# Side-chain requirements of a nanobody interface with an EscE/YscE/SsaE co-chaperone

The target was a type III secretion needle protein co-chaperone of the EscE/YscE/SsaE family: MTTNEHQRVMDELQALIDDTQQTLRRFETNGMDEQMPVDYEKLLDILDGAIKQQREHTQGMLSR

The starting binder was a nanobody, numbered sequentially along its chain: EVQLVESGGGLVQPGGSLRLSCAASGFPVTRYYVSWVRQAPGKGLEWIGRIKVLGGIDYNPSLKSLVTISRDNSKNTLYLQMNSLRAEDTATYYCARPLRPGGIPPGSVSGLDYWGQGTTVTVSS

Predicted starting complex, target first:
């Protein structure tokens, strides 16, 4: 995998993380975390998954 | 297992300051709303405030000028900074969290499921 390919994957994961955090902040600001707790929890799971993928991608590259 | 452990209580003079800690284990402190609640001797529970998952903070409007809530994610720890303490601030201070993320209104004590043992603050001359 080239340096540009690694950077693109990391950029895409970071964009997903940032977008999910922004959506979570809107939920918290608008009271949707109270009104829609299942959806709020699903967004938290998406964020955790994206962070895990970013960590695993970095670890896989450093180990190879 | 979920645990919350408060510390930092003690005897302090009126006008003094104190920082309480709430060390969380068994869950990331960033995944749940975590609240500070206090109980003065012979009184009911009084909600102080909470920190939300993304770091936003809701305060009891009556206490907002006296307290600051913060979180150190690397230590999995919540803090309550109290300033200009008065005799009426004498209480046992608890941290607590709900069973699930979200779904609990600001100021709710009845929706908090996991509680620490409390740390006692005494404000006296």
């Amino acid at each position: 995998m080239t340096t540009n390919e690694h950077q693109r994957v990391m950029d895409e994961l970071q964009a997903l993380i940032d977008d999910t955090q922004q959506t979570l902040r809107r939920f918290e600001t608008n009271g949707m975390d109270e009104q829609m707790p299942v959806d709020y929890e699903k967004l938290l799971d998406i964020l955790d998954g994206a962070i895990k993928q970013q960590r695993e991608h970095t670890q896989g590259m450093l180990s190879r | 297992e979920v645990q919350l452990v408060e510390s930092g209580g003690g005897l302090v003079q009126p006008g003094g300051s104190l920082r309480l800690s709430c060390a969380a284990s068994g869950f990331p402190v960033t995944r749940y709303y975590v609240s500070w609640v206090r109980q003065a001797p012979g009184k009911g529970l009084e909600w102080i405030g909470r920190i939300k998952v993304l770091g936003g903070i809701d305060y009891n409007p009556s206490l907002k000028s006296l307290v600051t809530i913060s979180r150190d994610n690397s230590k999995n720890t919540l803090y309550l900074q109290m300033n200009s303490l008065r005799a009426e601030d004498t209480a046992t201070y608890y941290c607590a969290r709900p069973l699930r993320p979200g779904g609990i209104p600001p100021g709710s004590v009845s929706g908090l499921d996991y509680w620490g043992q409390g740390t006692t603050v005494t404000v006296s001359s």

The site was helical and strongly acidic. Binder R31, in CDR1, lay against target L44 and formed salt bridges with target D45 and D48, while binder Y33 met target D33 and Y40. CDR2 gathered around target E28, with binder L54 also reaching target Q21, L24 and R25. CDR3 contacted target D33, Y40, E41 and L44.

All structures and outcomes were computed predictions, and none was confirmed by experiment. Each variant was compared with the best design up to that point, termed the parent sequence. Residues belong to the binder unless assigned to the target.

## CDR1 and the neighbouring loops

The binder with R31->Y, Y33->R and L54->F was predicted to underperform the parent sequence by a wide margin. It could not be placed reliably on the target, so its contacts were unknown. Removing the positive charge that faced target D45 and D48 was one plausible cause.

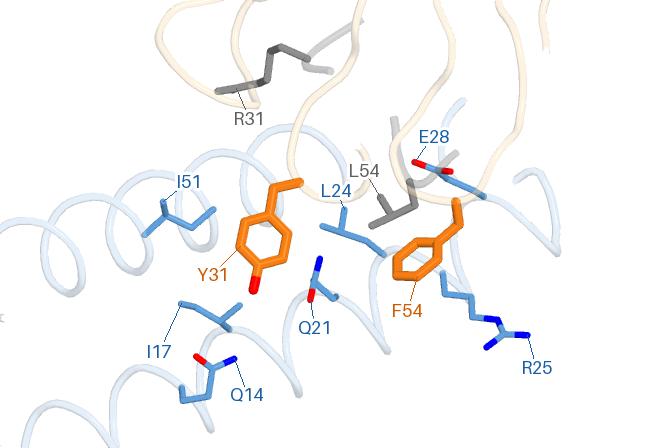
L54->F and R31->Y near target Q21, L24, R25 and E28, with old side chains in gray, new ones in orange and target residues in blue. Only one of the repeated predictions is pictured each time, with dashes for its possible hydrogen bonds; the description keeps to bonds found in a majority of the models.

When R31->W and L54->H were introduced, binding was expected to weaken sharply. No dependable binding geometry emerged. Tryptophan cannot reproduce arginine's salt bridges, and the more polar histidine may have been a poor neighbour for target L24.

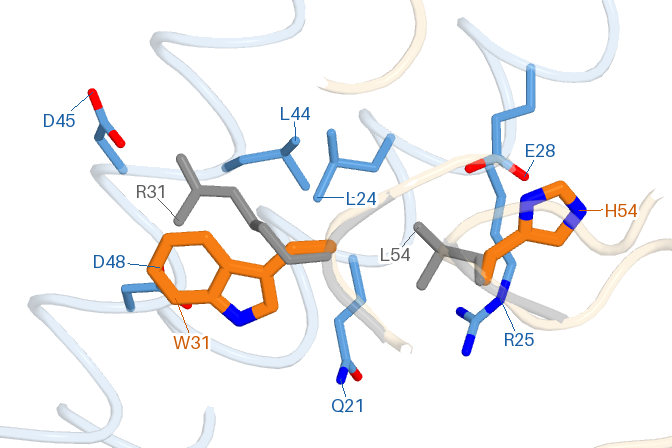
R31->W and L54->H laid onto the earlier design's pose, with target L24, E28, L44, D45 and D48.

Checked in silico, R50->L in CDR2 with P105->T in CDR3 looked like a downgrade. Both original residues had only grazed target E34, and the variant's placement was uncertain, so the contacts offered little explanation.

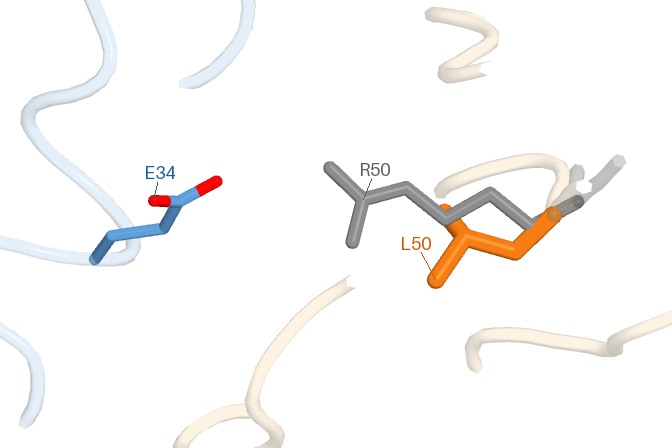
R50->L beside target E34.

The variant carrying Y33->E, L54->D and P106->Y was predicted to fall far short of the parent sequence. Its position on the target was unresolved. P106 had been marginal to target E34, whereas the other substitutions put carboxylates at positions facing target D33 and E28, which suggested charge repulsion.

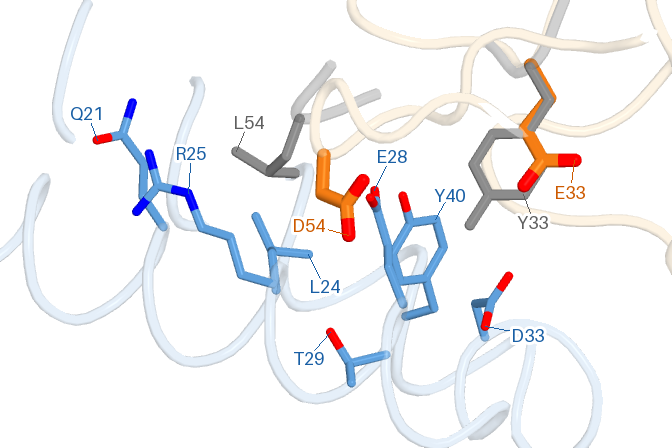
L54->D and Y33->E laid onto the earlier design's pose, with target L24, R25, E28, D33 and Y40.

With Y33->A, L54->I and S110->D introduced, modelled binding improved, and this variant became the parent sequence. A33 gave up the tyrosine's contacts. I54 lost target Q21 but stayed against target L24, R25 and E28, and position 110 in CDR3 made no lasting contact in either form. Elsewhere, K52 reached target D33, V53 reached target Y40, and the G56 backbone gained a hydrogen bond to target E28. A better-seated CDR2 may have been responsible, although no single substitution could be credited.

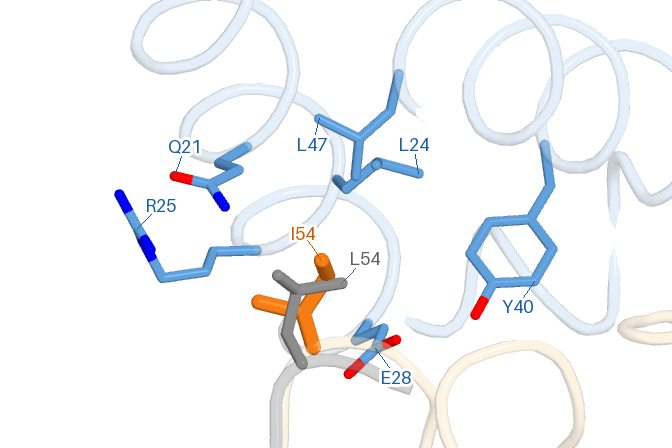
L54->I among target Q21, L24, R25 and E28.

In silico, A33->Y with V53->A appeared to be an upgrade, and both were carried forward. The restored tyrosine again rested on target D33 and hydrogen-bonded to it. A53 lost the valine's contact with target Y40 but kept target L44 and its backbone bond to target E28. The recovered tyrosine contacts offered a likely explanation, though the smaller alanine may also have helped.

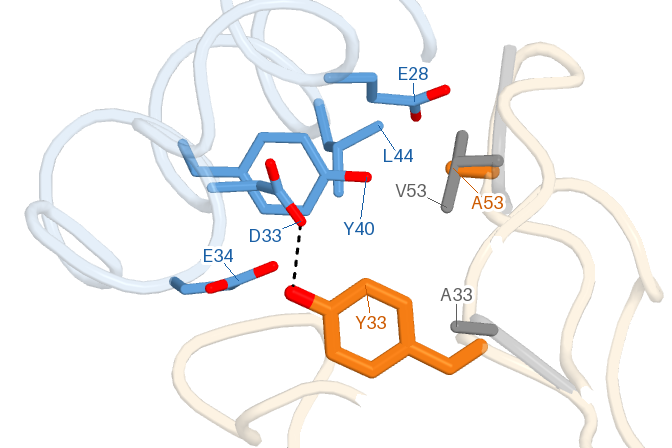
V53->A and A33->Y with target E28, D33, Y40 and L44.

The binder with R31->F and G103->A was predicted to bind far more weakly than the parent sequence. No trustworthy complex was obtained. Phenylalanine removed the charge paired with target D45 and D48, and a methyl group at position 103 might have disturbed the main-chain hydrogen bond between CDR3 and target D33.

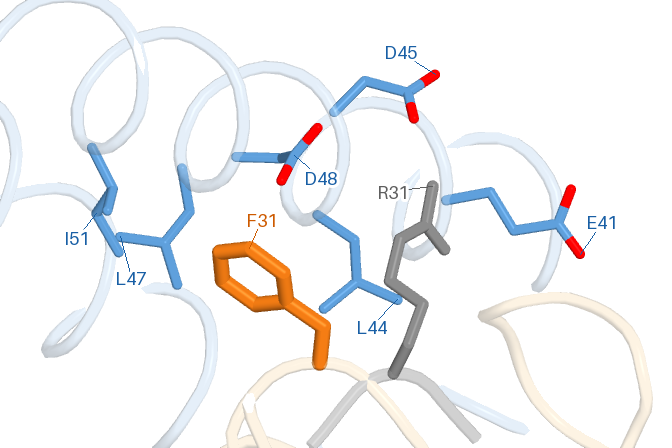
R31->F near target E41, L44, D45 and D48.

## CDR2 around target E28 and the adjoining CDR3

On introduction of I54->L, D58->N and P106->I, binding was expected to stay about the same, and the parent sequence was retained. L54 added contact with target Q21, and I106 lay against target E34 as the proline had. N58 removed a negative charge close to target E34, but K52 lost its salt bridge to that residue, so gains and losses may have cancelled.

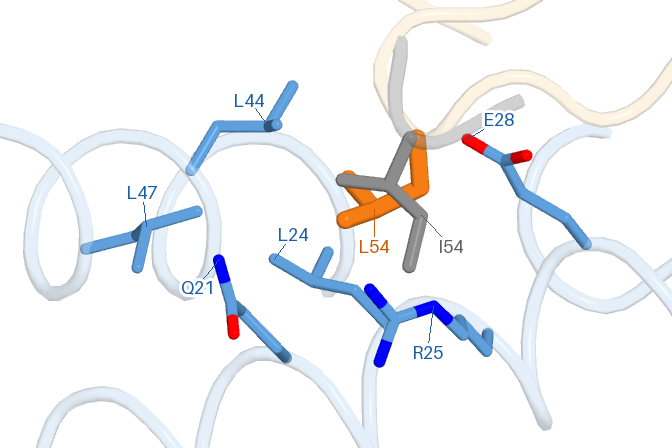
I54->L with target Q21, L24, R25 and E28.

Evaluated computationally, A53->P with P101->T looked neutral and was not kept. Proline, which has no amide hydrogen, lost the backbone bond to target E28 but added contact with target Y40, while I54 reached target L44. Position 101 shifted from target E41 to target Y40, and R100 lost its salt bridge with target E41. The added packing possibly offset the lost polar interactions.

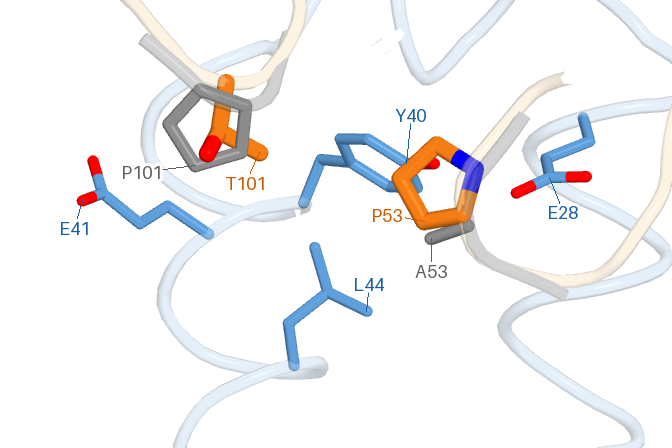
A53->P and P101->T with target E28, Y40, E41 and L44.

The binder with G56->V was predicted to outbind the parent sequence, and replaced it. Valine preserved the backbone hydrogen bond to target E28 and added packing against the same residue, although A53 lost touch with target L44. As the only substitution, it accounted for the gain, probably by covering the aliphatic part of the glutamate or by stiffening the loop.

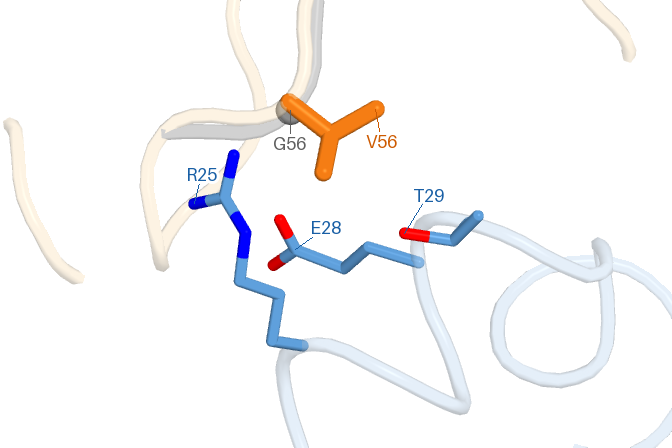
G56->V beside target R25, E28 and T29.

When G55->I, G103->L and I104->V were introduced, computed binding weakened greatly. The variant had no reliable placement. In the parent sequence, the backbones of G55 and G103 had bonded to target E28 and D33 respectively, while I104 only brushed target E34. Glycine permits backbone angles that bulky residues disfavor, so either loop may have been distorted.

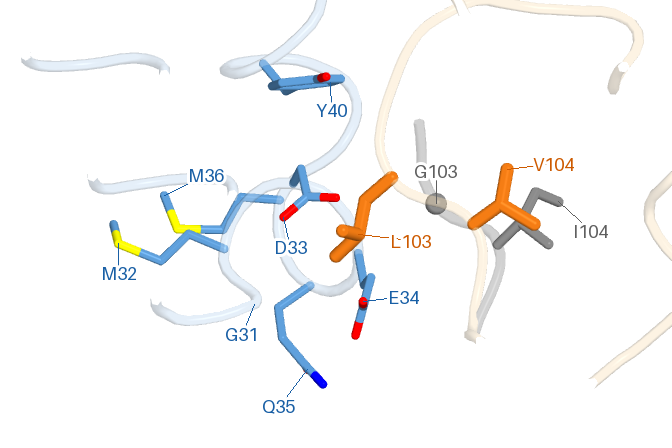
G103->L and I104->V laid onto the earlier design's pose, with target D33, E34 and Y40.

Checked in silico, the combination of R31->I, I54->V and G102->A looked like a severe downgrade. I31 still touched target L44 but formed no salt bridges. V54 lost target Q21 and gained a backbone bond to target R25, and A102 settled against target Y40. The backbone bonds of G55 and G103 disappeared, suggesting that new packing could not make up for the polar losses.

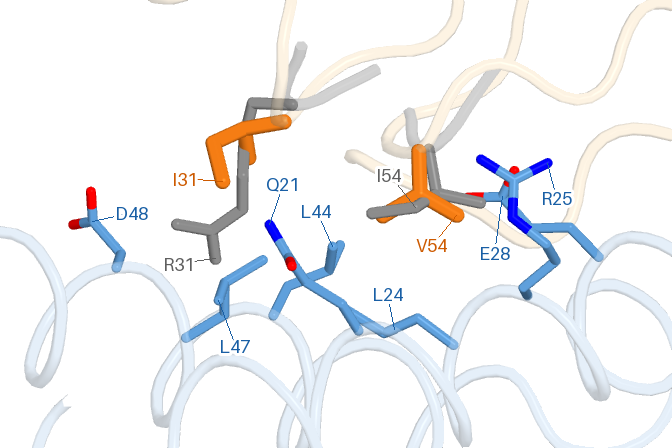
I54->V and R31->I with target L24, R25, E28, L44 and D48.

## The acidic surface from target E28 to D48

The binder with R31->K and K52->R was predicted to underperform the parent sequence badly. Although both charges were conserved, no credible arrangement was found. K52 had bonded to the backbone of target E28 and bridged target D33 and E34, and R31 had spanned target D45 and D48. Side-chain shape therefore seemed to matter at one or both positions.

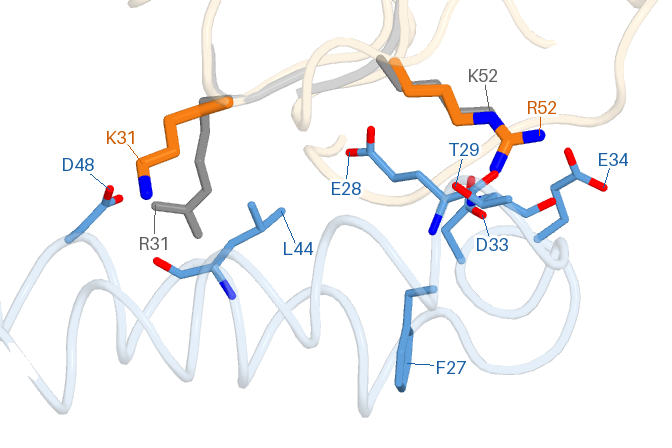
K52->R and R31->K laid onto the earlier design's pose, with target E28, D33, E34, L44 and D48.

With P101->H introduced, binding was expected to remain much the same, and the substitution was not adopted. Histidine lay against target E41 and L44 just as proline had, implying that this CDR3 position did not depend on proline's rigidity.

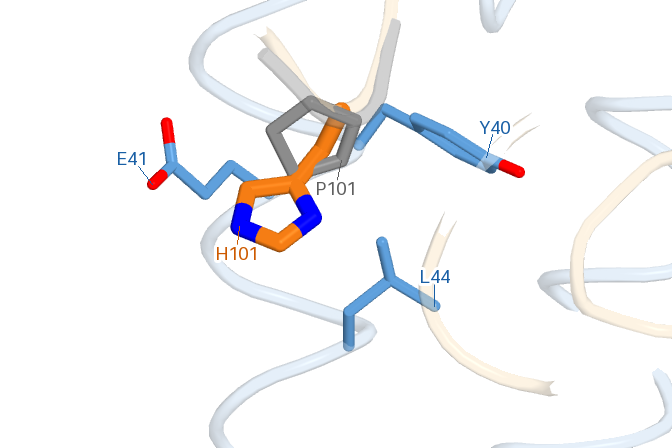
P101->H beside target Y40, E41 and L44.

In silico, A53->R with I54->Y appeared to be a large downgrade. R53 reached target L44 and Y33 gained a hydrogen bond to target Y40, but Y54 lost target Q21. Both G55 and V56 lost their backbone bonds to target E28, perhaps because the larger side chains displaced the loop.

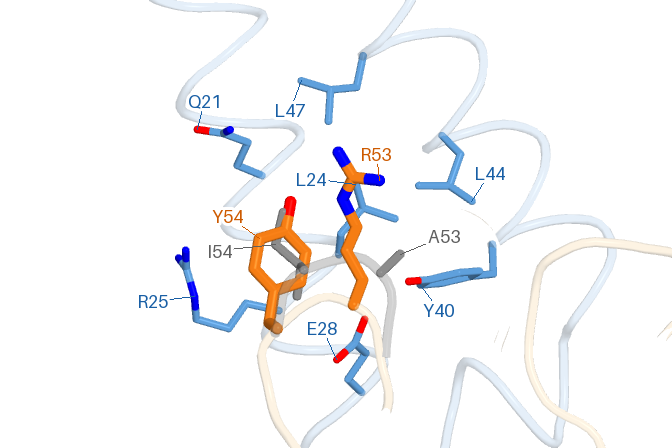
I54->Y and A53->R with target L24, R25, E28, Y40 and L44.

The variant with K52->R, R100->I and I104->Y was predicted to bind far less well than the parent sequence. Its contacts could not be assigned with confidence. Isoleucine could not maintain the salt bridge from position 100 to target E41, but that bridge had been lost earlier without net cost. With I104 only at the edge of target E34, suspicion fell on the K52 network, though its role was not isolated.

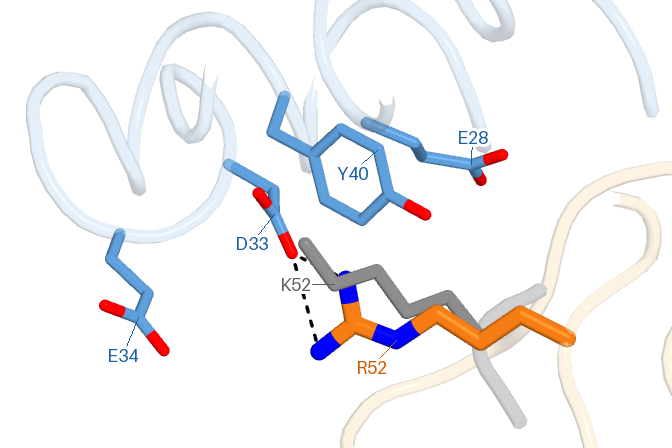
K52->R with target E28, D33, E34 and Y40.

When I54->L and I104->P were introduced, modelled binding weakened. L54 kept the isoleucine's contacts and P104 remained marginal to target E34, so the substituted positions did not explain the decline. An indirect effect was possible, since G55 lost its backbone bond to target E28.

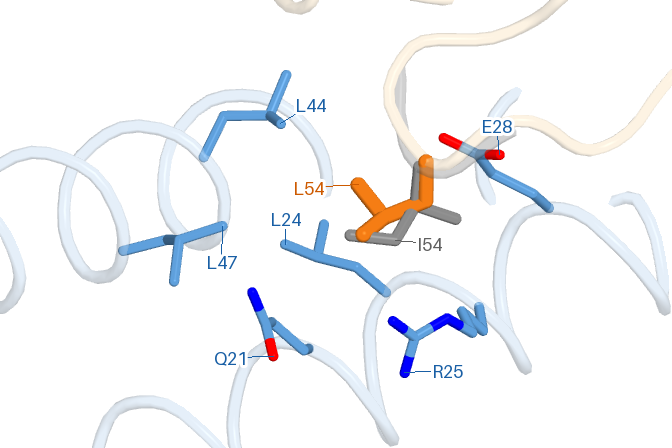
I54->L among target Q21, L24, R25 and E28.

Evaluated computationally, R31->Y with I54->T looked like a downgrade. Y31 stayed against target L44 but exchanged the salt bridges for a hydrogen bond to target D45. T54 lost target Q21 and added hydrogen bonds to target R25 and E28, while the G55 and V56 backbones released target E28. The new bonds were apparently worth less than the interactions they replaced.

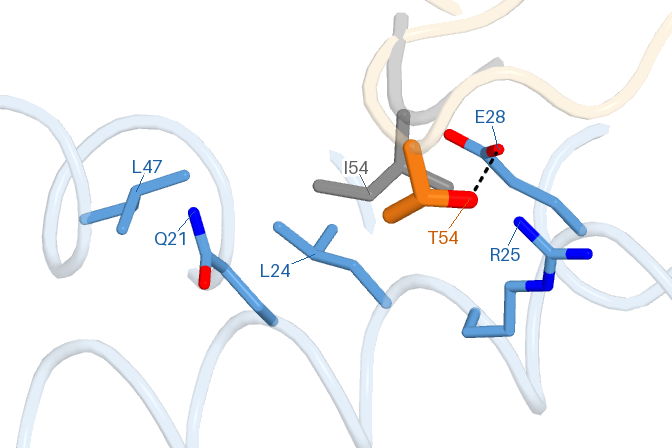
I54->T with target Q21, L24, R25 and E28.

The binder with Y33->H and R50->L was predicted to fall far below the parent sequence. H33 still touched target D33 but hydrogen-bonded to target Y40 instead. R50 had formed a salt bridge with target E34 in this parent sequence, whereas leucine made no persistent contact. A looser hold on these adjacent acidic residues was the likely cause.

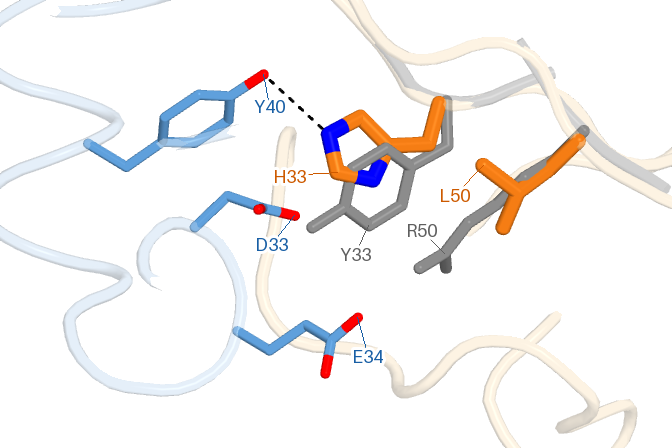
Y33->H and R50->L with target D33, E34 and Y40.

## The interface as a whole

The best design carried V53->A, L54->I, G56->V and S110->D. Its interface was modelled with confidence, and it was predicted to bind far better than the starting nanobody.

Its sequence was: EVQLVESGGGLVQPGGSLRLSCAASGFPVTRYYVSWVRQAPGKGLEWIGRIKAIGVIDYNPSLKSLVTISRDNSKNTLYLQMNSLRAEDTATYYCARPLRPGGIPPGSVDGLDYWGQGTTVTVSS

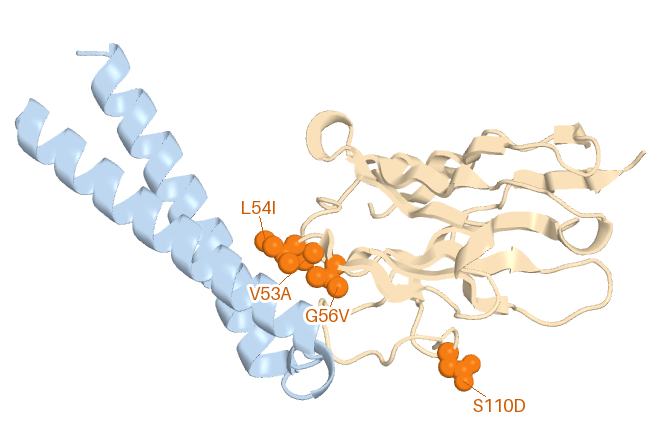
The final complex, with the target in pale blue, the binder in pale orange and side chains that differ from the start as orange spheres.

The predictions favored precisely placed positive charges: arginine at position 31 for target D45 and D48, lysine at 52 for target D33 and E34, and arginine at 50 for target E34. Tyrosine at 33 and glycine at 103 supplied hydrogen bonds to target D33. They also favored a compact CDR2 whose backbone surrounded target E28, with a small residue at 53, isoleucine or possibly leucine at 54, glycine at 55 and valine at 56. Position 101 was more permissive.

The predictions argued against replacing R31 or K52, even with another basic residue, and against aromatic or polar residues at 54, acidic residues facing the target's carboxylates, and side chains at 55 or 103. Because most substitutions were made in combination, these preferences remained inferences, and only the benefit of V56 and the tolerance of H101 were computed in isolation.